# Fitting an antibody to an ABC transporter substrate-binding protein

One target arginine stood out in the starting complex: it lay on a strand, held by an aspartate, a threonine, a tyrosine and a glutamine from the antibody's heavy chain. The target was a branched-chain amino acid ABC transporter substrate-binding protein, and the binder was an Fv. All structures and effects of substitutions were computed predictions, not measurements.

Target sequence: MSIEDTNKIDMIGILKNNESVISLGITDHLSWNDEINNHLFLLQEKINSYLRFIESGEIYESFPTAKGKVDFLIEVFFQYKIPQECINFLDKVNELLSSTNIRLRYEETDNC

Starting Fv: VH: EVQLVESGGGLVQPGGSLRLSCAASGFSLSQADMNWVRQAPGKGLEWVGEINTYTKTPTTHYAESVKGRFTISRDDSKNSLYLQMNSLKTEDTAVYYCARERSGMSESGYYSLGLDPWGQGTTVTVSS VL: DIVMTQTPLSLSVTPGQPASISCKSSQSLLNINGNTGLNWVLQKPGQSPQRLIYEVSNRASGVPDRFSGSGSGTDFTLKISRVEAEDVGVYYCMQSLTFITFGQGTKLEIK

H: and L: mark heavy- and light-chain residues, numbered sequentially along each chain, and unprefixed residues belong to the target. That arginine was R105. Each mutant was built on, and compared with, the best design so far, the current lead.

## CDR-H3 and the target's strands

H:G104W came first, with little predicted change in affinity. The glycine had only grazed F77, whereas tryptophan packed against F77 and T109. Next door, however, H:M105 lost S23 and L24, so the added bulk may have traded one patch of packing for another. The starting design stayed.

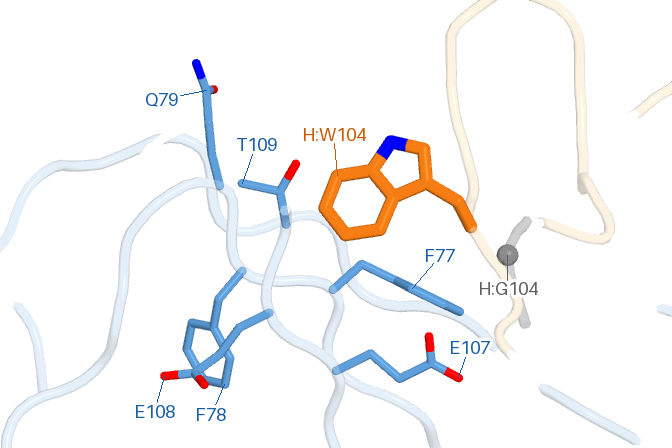
H:G104W near F77 and T109, with the old residue in gray, the new one in orange and target residues in blue. In every panel, a dashed line is a polar contact in that particular model; the text counts only contacts that most of the models share.

Engineered into the current lead, H:S106T/H:G109Y/H:S112T tightened predicted binding, and all three were kept. The new side chains did little directly: H:T106 had no stable contact, H:Y109 brushed M11, and H:T112 touched K16 less than serine had. Meanwhile H:Y110 left L15 for M11 and F77. The loop may have settled better on this hydrophobic surface, though no single substitution could be credited.

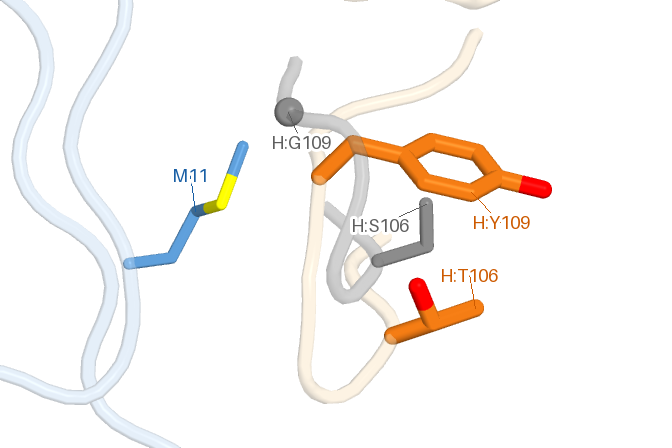
H:G109Y and H:S106T beside M11.

The H:L113K mutant probably bound less strongly, according to the model, and was dropped. Leucine had skimmed E107, and lysine merely skimmed D110 without forming a salt bridge. H:K56 also lost its hydrogen bond to the T100 backbone, but these small changes did not clearly explain the result.

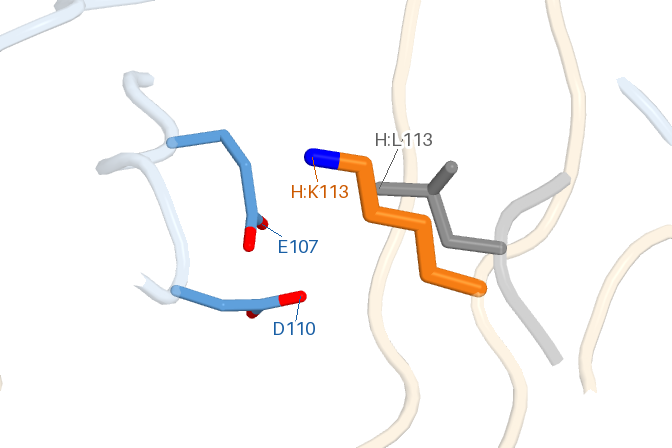
H:L113K with E107 and D110.

For H:Y110D, the model expected binding to fall sharply. The tyrosine had rested on M11 and F77, nonpolar partners poorly suited to a short, charged aspartate. That mismatch was a plausible cause, although the mutant could not be placed reliably enough to read its contacts.

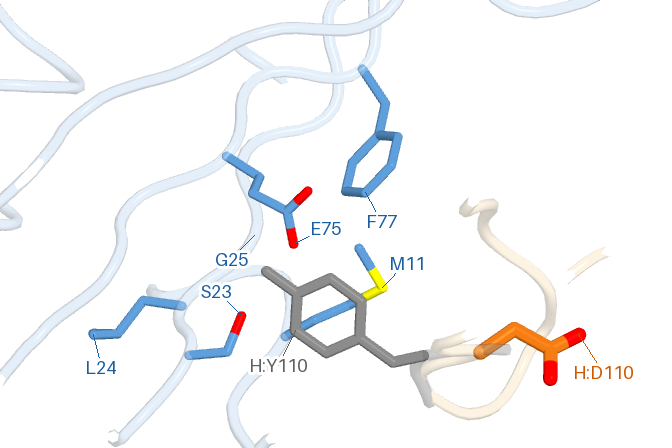
H:Y110D with M11, E75, F77 and the S23–G25 stretch.

## The heavy chain around R103 and R105

Next came H:S30G/H:D33I/H:R102Y, with a large predicted loss of affinity. In the current lead, the H:S30 backbone hydrogen-bonded to R103, H:D33 paired with R105, and H:R102 paired with E107 while bonding to the E108 backbone. The mutant's docking was uncertain. Removing charged partners from both CDR-H1 and CDR-H3 probably hurt, but the effects could not be separated.

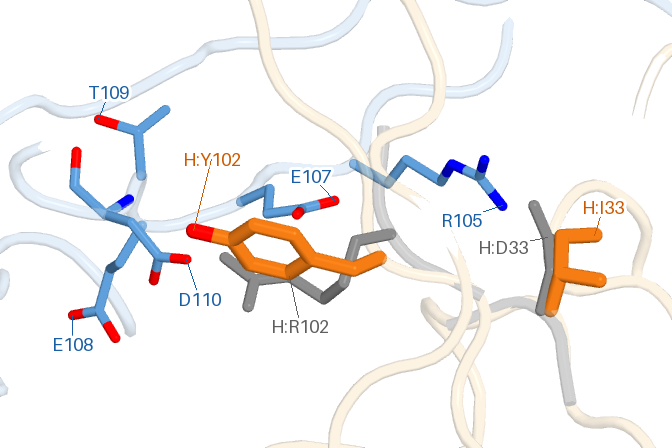
H:R102Y and H:D33I laid onto the earlier design's pose, near R105, E107, E108 and D110.

Introducing H:K56H in CDR-H2 greatly tightened predicted binding, and this mutant became the current lead. Lysine had hydrogen-bonded to the backbones of S98 and T100. Histidine bonded instead to those of L97 and I102, and packed against L97, S98, I102 and R103. Its compact ring apparently suited this helix-to-strand junction by offering both polar atoms and a flat packing face. Elsewhere, H:N52 and H:Y54 picked up E19.

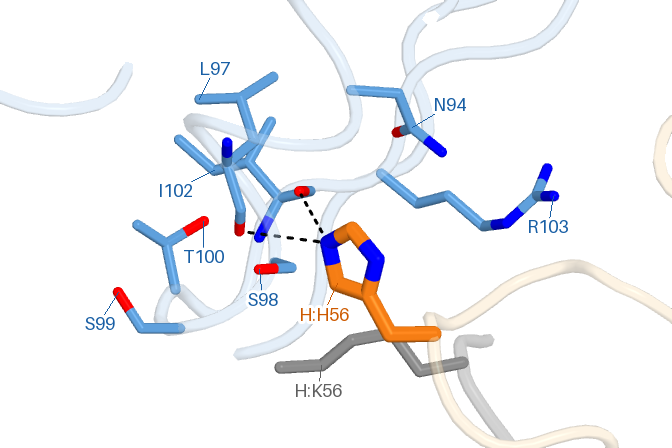
H:K56H among L97, S98, T100, I102 and R103.

## The light chain and CDR-H3 along M11–E19

The L:N33W mutant was predicted to bind far less strongly. In CDR-L1, asparagine had lain against G13 and hydrogen-bonded to the I14 backbone. Tryptophan spread over M11, I12 and G13 but gave up that bond, while H:N52 and H:Y54 lost E19. Broader packing seemed a poor substitute for a well-placed amide.

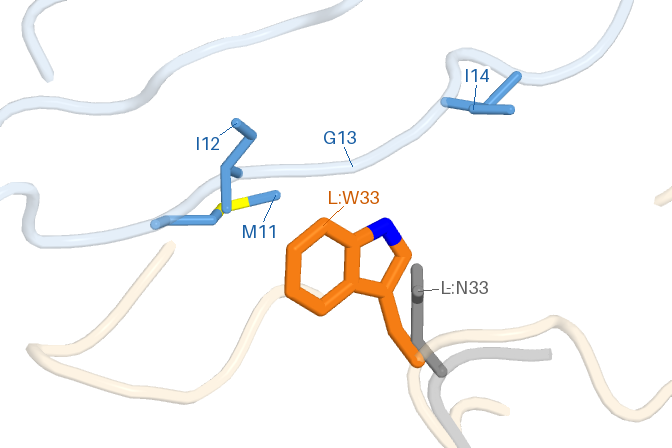
L:N33W along M11–I14, with the old binder laid onto the new pose.

For H:D33T/L:L97E/L:T98Y, the model expected binding to fall. Threonine reduced the R105 salt bridge to a hydrogen bond. In CDR-L3, L:E97 kept the backbone bond to N17 but lost leucine's packing, while L:Y98 engaged N17 where threonine had touched N18. Either the lost charge pair or the rearranged light-chain contacts could have been responsible.

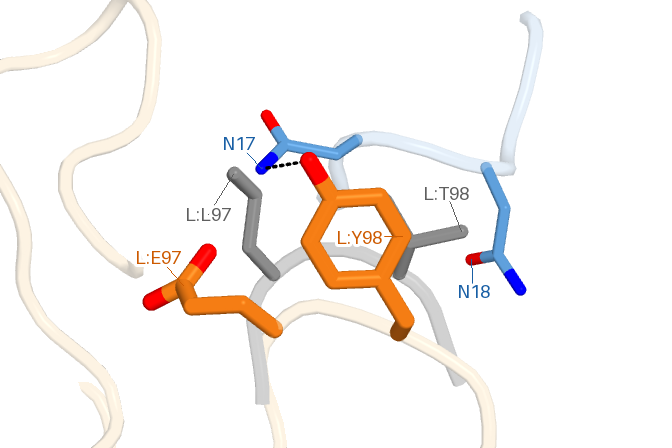
L:L97E and L:T98Y beside N17 and N18.

The predicted outcome of H:Y111W was a loss of affinity. Tyrosine had lightly touched L15, and the larger ring found no consistent partner. H:S103 lost its hydrogen bond to E75 and H:Y110 its packing on L15, although H:R100 gained a salt bridge to E107. This suggested an indirect effect through the shape of CDR-H3.

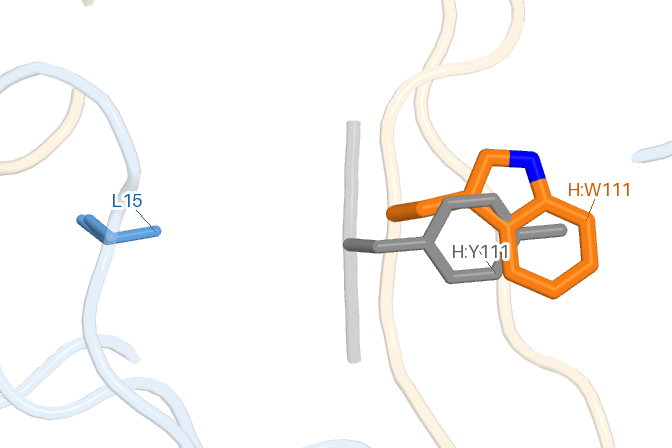
H:Y111W near L15.

Built into the current lead, H:S108W/L:N33V/L:T98H greatly loosened modelled binding. H:W108 lost serine's glancing contacts with M1, M11 and I12, and L:H98 gave up N18 to graze N17. L:V33, whose side chain cannot hydrogen-bond, only brushed I14. Losing that backbone bond echoed L:N33W, though here the blame could have been shared.

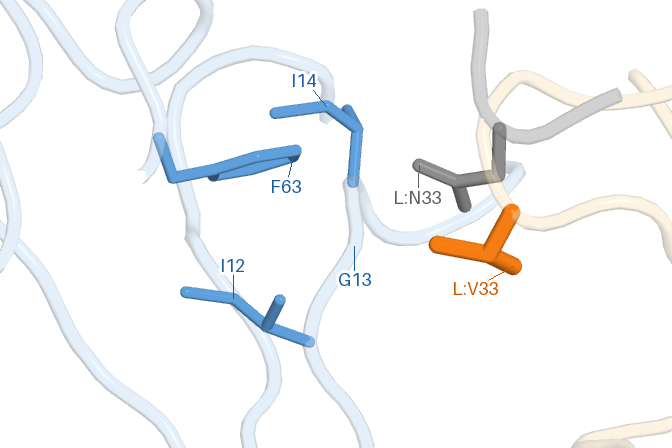
L:N33V with I12, G13, I14 and F63.

## Polar contacts at R103, K16 and N18

The H:T53E mutant probably bound less strongly, going by the prediction. Glutamate kept the backbone bond to R103 and added packing and a salt bridge there, but threonine's hydrogen bond to R105 disappeared. Its CDR-H2 neighbors H:N52 and H:Y54 also let go of E19. The new charge pair apparently did not repay those losses.

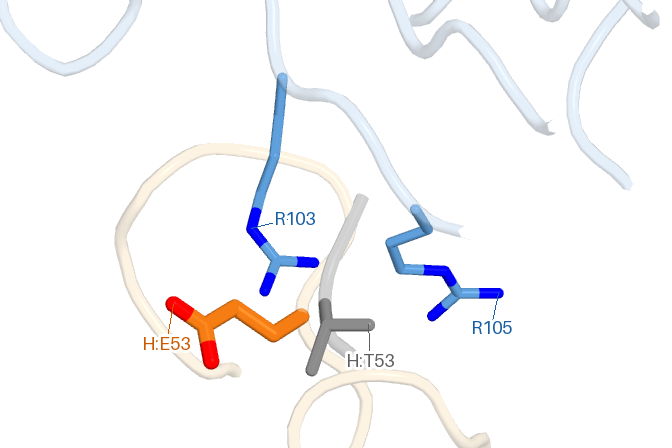
H:T53E with R103 and R105.

For H:E101L/H:T112V/L:F99Y, binding was expected to drop. Leucine removed the salt bridge to K16, and valine lost the packing that H:T112 had by then made with L15. L:Y99 reproduced phenylalanine's contacts with K16 and N18. Suspicion therefore fell on the heavy-chain pair, although neither was tested alone.

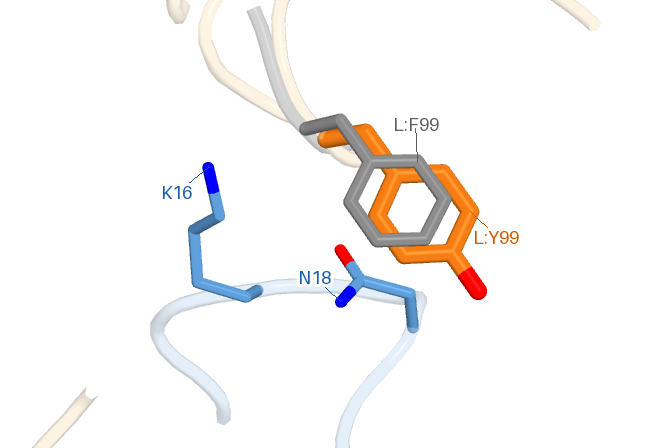
L:F99Y beside K16 and N18.

L:F99N gave a predicted gain of affinity and was carried forward. Phenylalanine had leaned on N18, with its backbone bonding to K16 and N18, whereas asparagine simply hydrogen-bonded to N18. Packing also appeared between H:H61 and E19, H:E107 and M1, and H:Y110 and I12. A small amide may have suited this polar loop and let the Fv seat better.

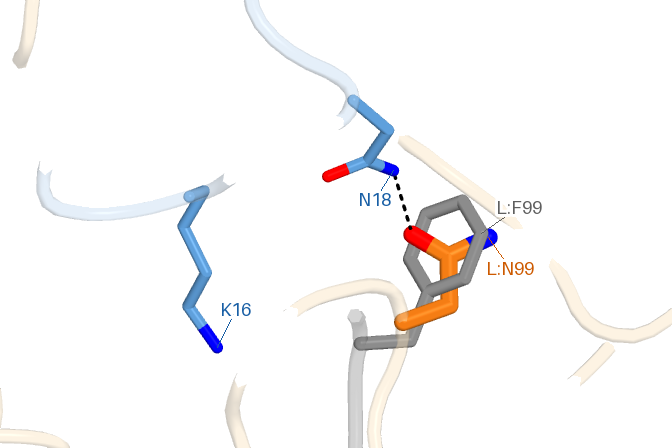
L:F99N beside K16 and N18.

## CDR-H1 and CDR-H2 over the strands

Placed in the current lead, H:Q31S weakened predicted binding severely. Serine kept glutamine's packing on Y106 and the hydrogen bond to its backbone, but no longer packed against R105. Farther away, H:N52 and H:H61 lost their bonds to E19. Glutamine's length thus seemed to matter, perhaps by bracing the heavy chain against R105.

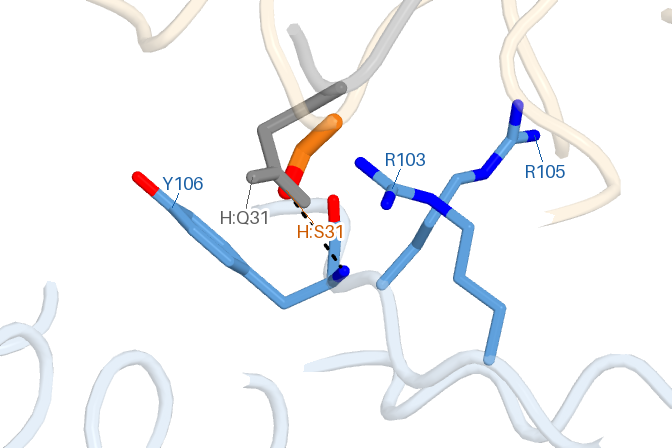
H:Q31S with R103, R105 and Y106.

The H:Y54E/H:T106S/H:E107D mutant was computed to bind much less strongly. Tyrosine had spanned L15, K16, E19, V21 and R105, while glutamate packed only on V21 and L73 and brought its negative charge near E19. H:S106 had no lasting contact, and H:D107 gave up M1 to skim D10. Swapping a broad ring for a repelling charge was the likeliest cause, though it was not isolated.

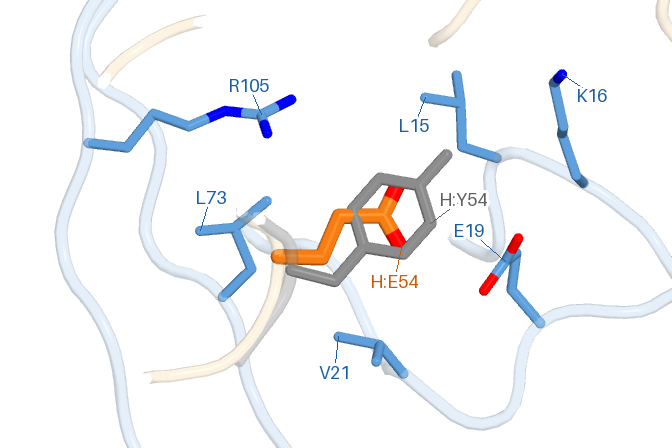
H:Y54E among L15, K16, E19, V21, L73 and R105.

## The M11 and F77 patch and the adjoining loop

For H:M105N/L:N33M/L:S96E, the model expected a steep fall in binding. H:M105 had reached M1, D10, M11, G25 and F77, of which asparagine retained only F77. L:M33 added packing on F63 but lost the I14 backbone bond, and L:E96 lost the bond that serine's backbone had made to K16. Any of these losses could have contributed.

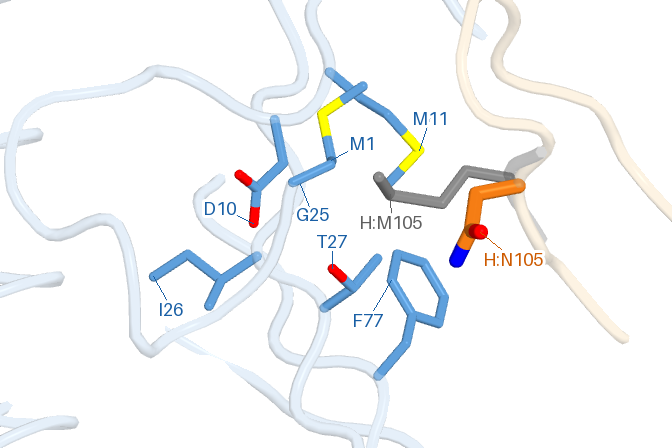
H:M105N with M1, D10, M11, G25 and F77.

With H:M105Y, predicted affinity was about unchanged, and the current lead stayed. Tyrosine kept M11 and F77 and added T27, while giving up M1, D10 and G25. The patch appeared to accept either large side chain, provided M11 and F77 remained covered.

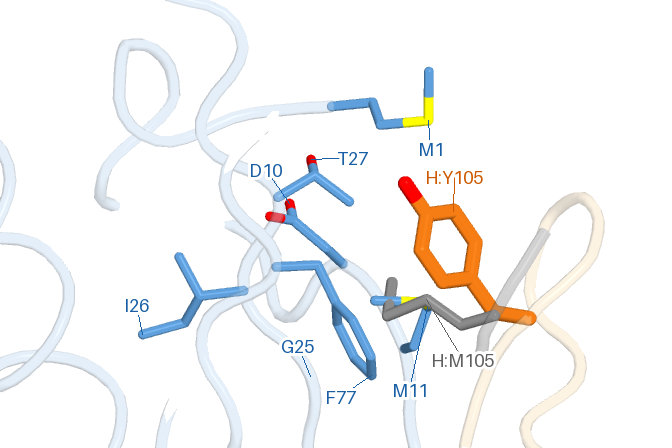
H:M105Y with M11, G25, T27 and F77.

## The whole interface

The best design carried H:K56H/H:S106T/H:G109Y/H:S112T/L:F99N. It was predicted to bind far better than the start, with a confidently modelled interface.

Final Fv: VH: EVQLVESGGGLVQPGGSLRLSCAASGFSLSQADMNWVRQAPGKGLEWVGEINTYTHTPTTHYAESVKGRFTISRDDSKNSLYLQMNSLKTEDTAVYYCARERSGMTESYYYTLGLDPWGQGTTVTVSS VL: DIVMTQTPLSLSVTPGQPASISCKSSQSLLNINGNTGLNWVLQKPGQSPQRLIYEVSNRASGVPDRFSGSGSGTDFTLKISRVEAEDVGVYYCMQSLTNITFGQGTKLEIK

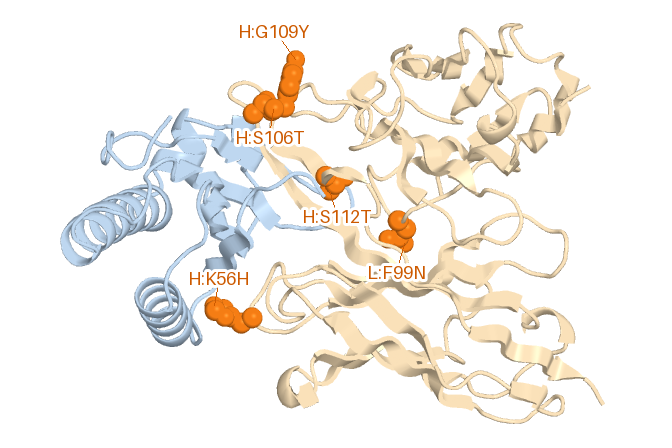
The final complex, with the target in pale blue, the binder in pale orange and side chains that differ from the start as orange spheres.

Along L97–D110, the predictions favored histidine at H:56, where it both packed and bonded to the target backbone. Around R105 they favored a long amide at H:31, an acid at H:33, threonine at H:53 and an aromatic ring at H:54, with arginine at H:102 facing E107 and D110. The evidence for H:33, H:54 and H:102 came only from combined substitutions.

Over M11 and F77, they favored large, uncharged side chains: tyrosine at H:110, and methionine or tyrosine at H:105. Along I14–E19, they favored asparagines at L:33 and L:99, and probably an acid at H:101 for K16. Every mutant that replaced L:N33 lost the I14 backbone bond and fared far worse.

The predictions argued against putting acids in place of the interface tyrosines, shortening H:Q31 or removing established salt bridges. Lost heavy-chain contacts with E19 were a recurring warning sign. Extra bulk or charge was not enough by itself: no mutant with an added tryptophan improved predicted binding, and H:T53E weakened it despite making a new salt bridge.